Mutational analysis of a minibinder against a Sphingomonas TonB C-terminal domain-containing protein

The target is a TonB C-terminal domain-containing protein from Sphingomonas.

Target sequence: MILLAALLLQLQAPPAPAPAPVIAPPPADWTQLPDLPLARHWPSGASLSPFVQAEVAAGRCAAAQRGSDGYVLRVDLAVLIDNAGTVRRIVPRAIGCPTVEQYSAGIVSRVTRDNVPTPQSDTWYRTALTFSWKD

Starting binder sequence: MYLIYRVEMKSEETAEKTKKDLRDSLYAFPLLRFEMEDDPDDPRIAGIIASFPTPEVLEHIMDSILYDEDGEPVPGVKKVELLGRVLQ

All structures and effects described here are computational predictions, and none has been measured in the laboratory.

The first mutant carries A28Q. Binder Ala28, in the first helix, rests against target Ile90, and their backbones share a hydrogen bond. The mutation is predicted to impair binding severely, so the starting design remains the current lead. No reliable bound structure emerges, possibly because glutamine is too large for a spot where the two main chains meet.

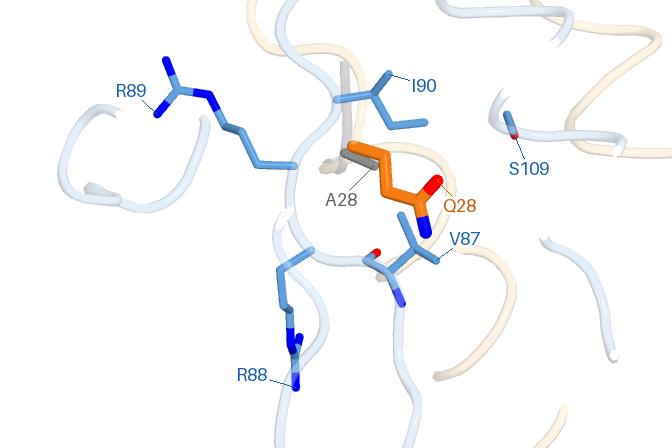
A28Q overlaid on the earlier design's pose near target Arg88, Arg89 and Ile90, with the old side chain gray, the new one orange and target residues blue. Each close-up shows one of several predicted models, with close polar atoms joined by dashes; a bond that most other predictions lack is treated as absent in the text.

E56M and I65D are made together in the binder's second helix, where Glu56 lies against target Phe51 and Ile65 grazes target Arg113. Predicted affinity is far lower, and the pair is dropped. The binder cannot be placed with confidence, which leaves the responsible mutation and its mechanism unknown.

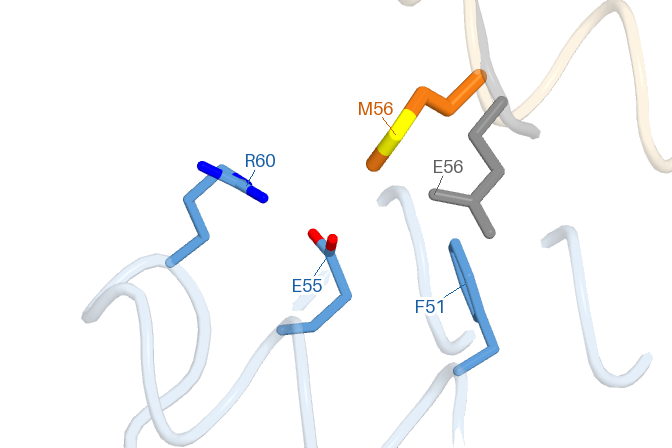
E56M with target Phe51, Glu55 and Arg60.

E35R reverses a charge in the binder's second strand, where Glu35 only brushes target Gln10 and the stretch from Pro15 to Ala18. This mutant is predicted to bind more tightly and becomes the current lead. Arg35 donates a hydrogen bond to the backbone of target Gln10 and leans on Pro15, while binder Tyr2 and Tyr27 gain contacts with target Pro14 and Ala18, respectively. Arginine probably suits this proline-rich segment because it is long and, unlike glutamate, can donate to exposed backbone carbonyls.

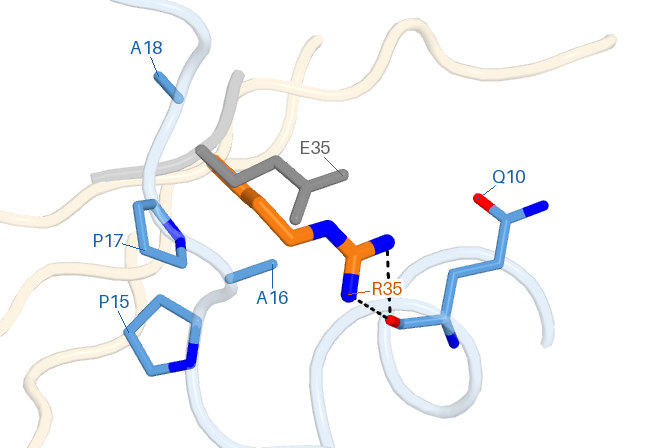
E35R with target Gln10 and Pro15 to Ala18.

S25Q lengthens a residue of the binder's first helix that has no persistent contact with the target. The calculation disfavors the mutant, and serine stays. Gln25 does form a hydrogen bond with target Arg113, but the recently gained contacts with target Pro14 and Ala18 disappear as others form at Gln102 and Arg110. The new bond may come at the price of a less favorable seating of the whole binder.

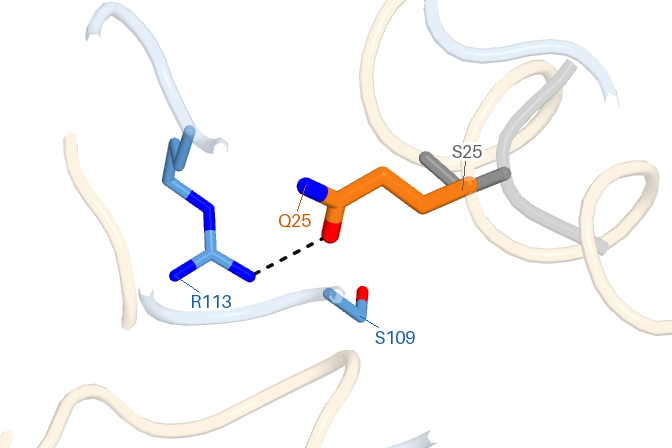
S25Q with target Ser109 and Arg113.

In the same helix, D24R replaces an aspartate that touches target Thr86 and forms a salt bridge with target Arg88. It is predicted to weaken binding greatly and is not kept. Arg24 retains the Thr86 contact and finds a new salt bridge with target Asp82, but it also places a positive charge beside Arg88. The new pairing apparently cannot make up for turning an attraction into a repulsion.

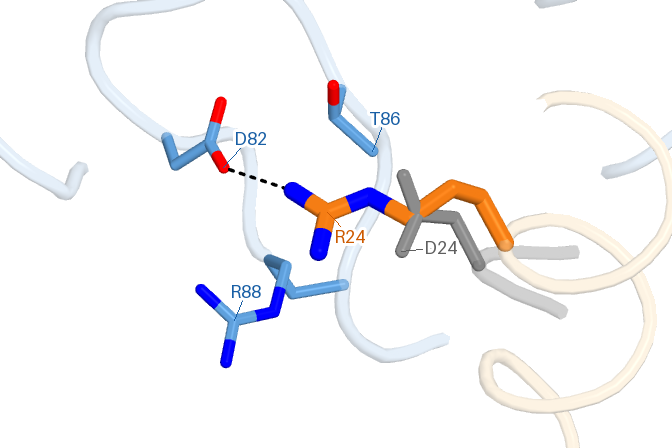
D24R with target Asp82, Thr86 and Arg88.

Y27R alters another first-helix position. Binder Tyr27 lies along target Ala18 to Pro21 and hydrogen bonds to the backbone of Pro19, while its own backbone bonds to target Arg89. The mutant is strongly disfavored by the calculation and is set aside. It yields no dependable model of the complex. A flexible, charged chain is probably a poor substitute for a flat ring against prolines and alanines.

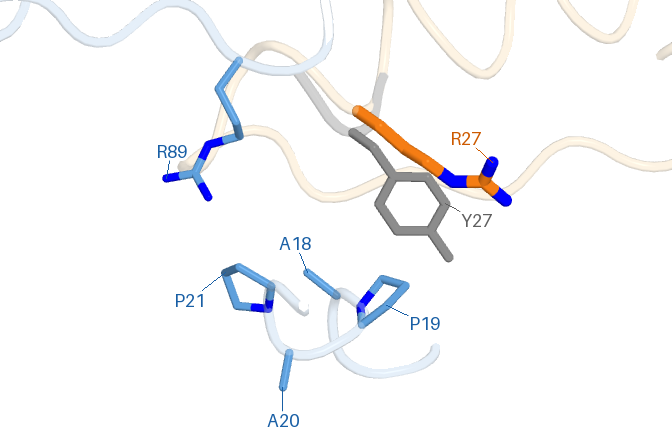
Y27R with target Ala18 to Pro21 and Arg89.

Y27Q puts a neutral amide in place of the same ring along target Ala18 to Pro21. Predicted affinity is lower than that of the current lead, which is retained. Gln27 preserves the backbone bond to target Arg89 but loses the contacts with the proline-rich segment, and binder Tyr2 and Ile4 come away from target Pro15 and Leu11. This suggests that the ring helps hold the target's N-terminal region against the binder.

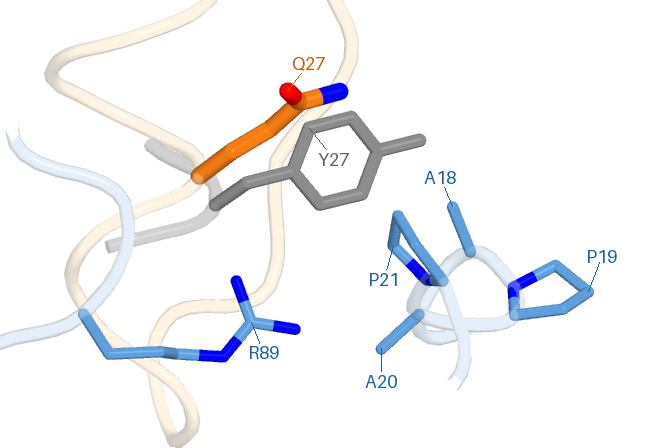
Y27Q with target Ala18 to Pro21 and Arg89.

The next mutant combines Y27R with E69R. Besides the tyrosine on the proline-rich segment, it replaces a binder loop glutamate that pairs with target Arg40 and touches Trp42. Predicted binding is essentially unchanged, and the current lead stands. Arg27 makes only glancing contact with target Ala18 and Arg88, Arg69 lies against target Arg110 and near the like charge of Arg40, and binder Ala28 picks up target Val87. Comparison with Y27R alone suggests that E69R compensates in this setting, but the contacts do not explain how.

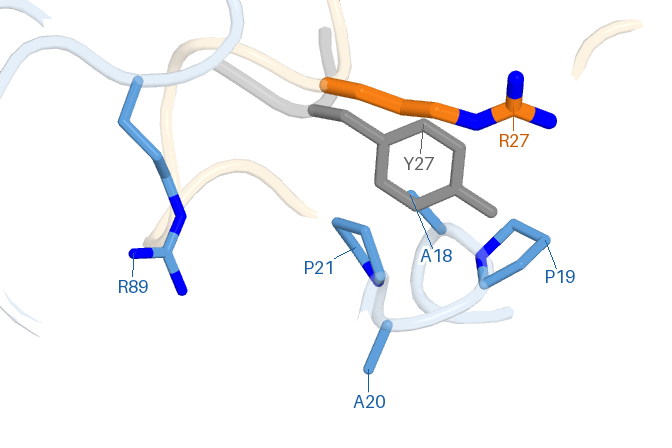
Y27R in the Y27R and E69R mutant, with target Ala18 to Pro21 and Arg89.

F29T changes the loop after the binder's first helix, where Phe29 covers Ala105, Gly106 and Ser109 on a target helix. The mutant is predicted to bind much more weakly and is discarded. Its position on the target is uncertain. These small target residues likely leave a shallow hollow that a phenyl ring can fill and threonine cannot.

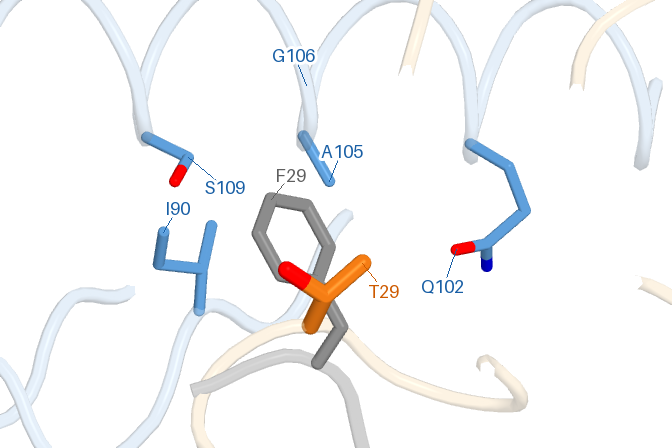
F29T with target Ile90, Gln102, Ala105, Gly106 and Ser109.

I61V removes one carbon from a residue of the binder's second helix that just reaches target Gln102. The mutation is predicted to strengthen binding greatly and joins E35R in the current lead. Val61 touches Gln102 just as lightly. Elsewhere, the backbone of binder Asp68 gains a hydrogen bond to target Arg110, and contacts with target Ala20 and Trp42 are lost. These changes do not account for so large an effect, although the smaller side chain may let the helix settle differently.

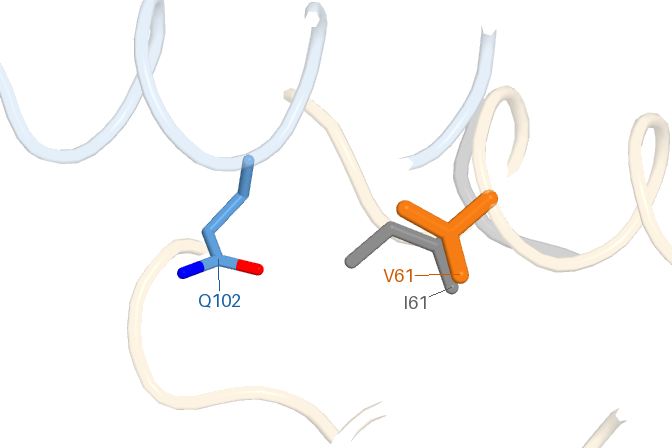
I61V with target Gln102.

A28V is paired with I48M. Binder Ala28 sits backbone to backbone with target Ile90, and Ile48, in the third strand, skims target Leu11. Together the mutations are predicted to impair binding sharply, and neither is adopted. Val28 keeps the backbone bond and spreads over target Val87 to Ile90, whereas Met48 has no lasting target contact. Binder Asp24 and Arg35 lose their packing against target Thr86 and Pro15. Crowding at position 28 is plausible, but an effect of I48M cannot be excluded.

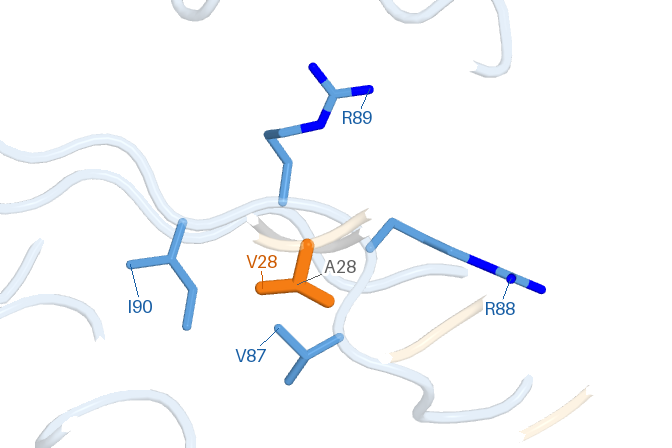
A28V with target Val87 to Ile90.

A28L changes only the alanine that faces target Ile90. Predicted affinity is far lower, so alanine is retained. Leu28 contacts target Arg88 and Arg89 but gives up the backbone bond with Ile90, and the bond from the backbone of binder Tyr27 to target Arg89 also goes. Taken with A28Q, this suggests that a larger side chain, polar or not, pushes the main chains apart.

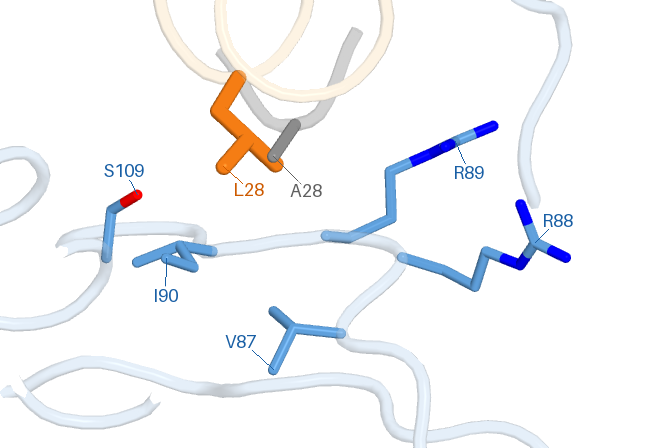
A28L with target Val87 to Ile90 and Ser109.

A46L and V61M enlarge two binder residues: Ala46 in the third strand, which has no regular target partner, and Val61, at the edge of target Gln102. The calculation strongly disfavors the combination, leaving the current lead in place. Neither new side chain adds a target contact, while binder His60 trades its contacts with target Gly106 and the Tyr103 backbone for one with Phe51. Extra bulk at either site may disturb the binder's own packing and shift its second helix.

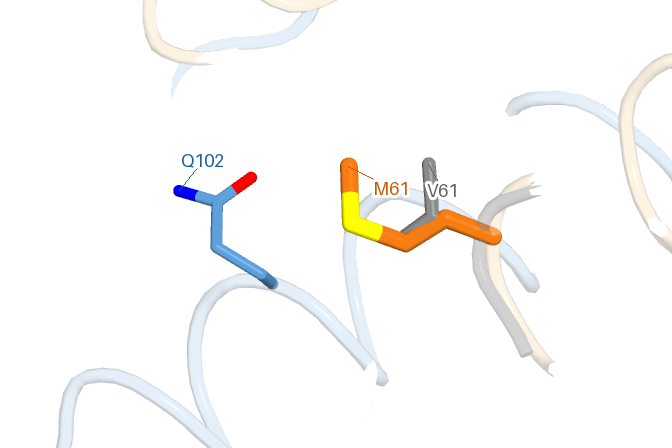
V61M with target Gln102.

Y27K replaces the binder tyrosine that now rests on target Ala18 and Pro21 and bonds through its backbone to Arg89. This mutant is predicted to bind far more weakly and is not carried forward. No trustworthy binding geometry is obtained. As with the other single mutations here, loss of the ring is the likely cause.

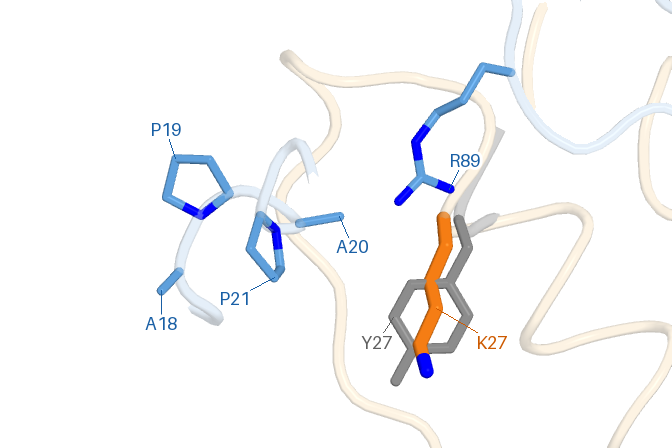
Y27K with target Ala18 to Pro21 and Arg89.

G47I adds a branched side chain to the binder's third strand, where Gly47 makes marginal contact with target Leu7 and Leu11. It is predicted to weaken binding severely, and glycine stays. Ile47 forms no stable contact with the target, and the rest of the interface offers no explanation. The side chain may fit poorly within the binder's own fold.

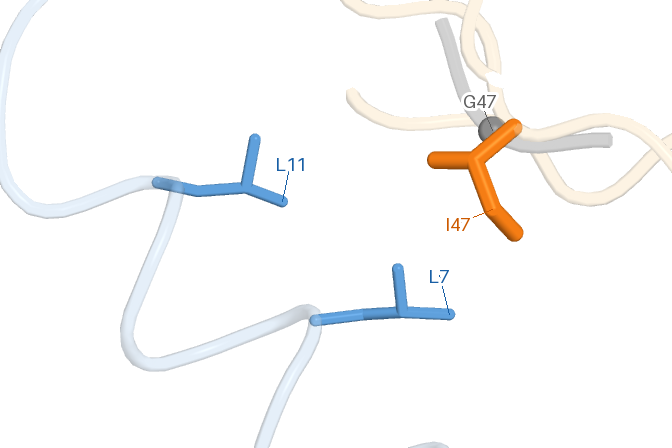
G47I with target Leu7 and Leu11.

T54F and S64F introduce two aromatic rings. Binder Thr54, in a loop, touches target Pro98 and Thr99, while Ser64, in the second helix, meets target Gly106 and bonds through its backbone to Arg113. The pair is predicted to improve binding, and both mutations enter the current lead. Phe54 lies on target Pro98 and Gln102. Phe64 keeps the backbone bond and nestles among target Leu48, Tyr103, Gly106, Ile107 and Arg110, while binder Val57 and Val61 close in on target Gln102. Burial of more nonpolar surface is a likely reason, although the contributions of the two rings cannot be separated.

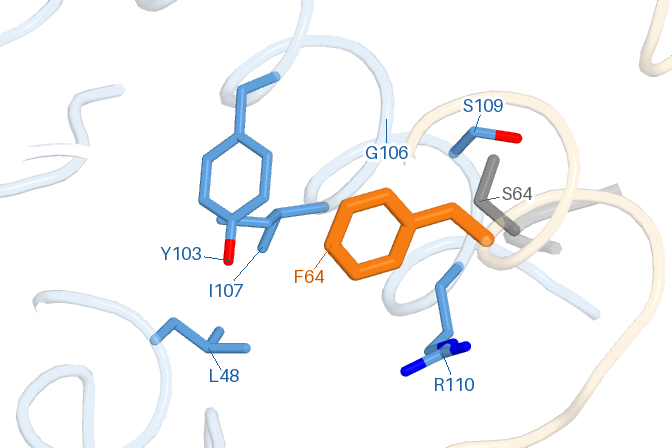
S64F with target Leu48, Tyr103, Gly106, Ile107 and Arg110.

F52T and V57Y face the same target helix. Binder Phe52 contacts target Gln102, and binder Val57 sits among target Phe51, Thr99, Gln102 and Tyr103. The mutant has a much lower predicted affinity and is dropped. Thr52 scarcely reaches Gln102, Tyr57 loses Tyr103, and more distant contacts with target Leu3, Gln10 and Arg89 vanish. Removing one ring, forcing another into a valine-sized space, or both may displace the binder.

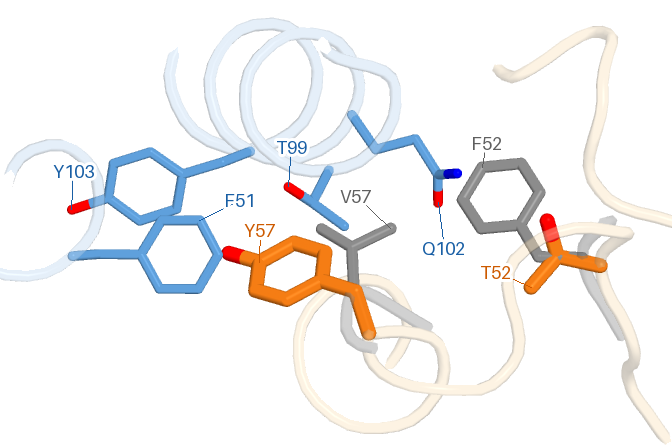
V57Y and F52T with target Phe51, Thr99, Gln102 and Tyr103.

The best design overall carries E35R, T54F, I61V and S64F. Its interface is modelled with confidence, and it is predicted to bind far more tightly than the starting binder.

Final binder sequence: MYLIYRVEMKSEETAEKTKKDLRDSLYAFPLLRFRMEDDPDDPRIAGIIASFPFPEVLEHVMDFILYDEDGEPVPGVKKVELLGRVLQ

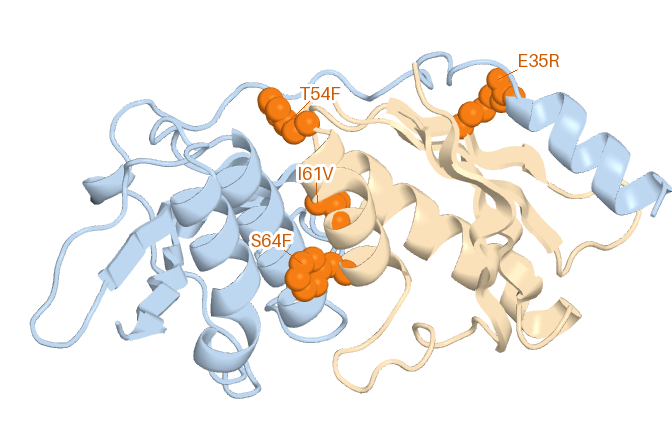
The final complex, with the target pale blue, the binder pale orange and the side chains introduced by E35R, T54F, I61V and S64F as orange spheres.

The predictions favor a binder that engages three parts of this target. At the target strand from Arg88 to Ile90, they favor an acidic residue at binder position 24 to pair with Arg88, and a small one at position 28 so that the backbones can hydrogen bond. Along the target's N-terminal helix and proline-rich segment, they favor tyrosine at binder position 27 and a long hydrogen-bond donor, arginine, at position 35. On the target helix from Pro98 to Arg110, they favor nonpolar coverage: phenylalanine at binder position 29, phenylalanines at 54 and 64 (tested only together), and the existing pair of Phe52 and Val57. A compact valine is preferred to isoleucine at position 61.

The calculations argue against a positive charge at binder position 24, bulk at position 28, and loss of the rings at 27 and 29, although Y27R is tolerated alongside E69R. They also disfavor the mutants that alter third-strand positions 46 to 48, where the new side chains find no lasting partner on the target. An added hydrogen bond or salt bridge, as in S25Q and D24R, does not ensure a higher predicted affinity when existing interactions are lost in exchange.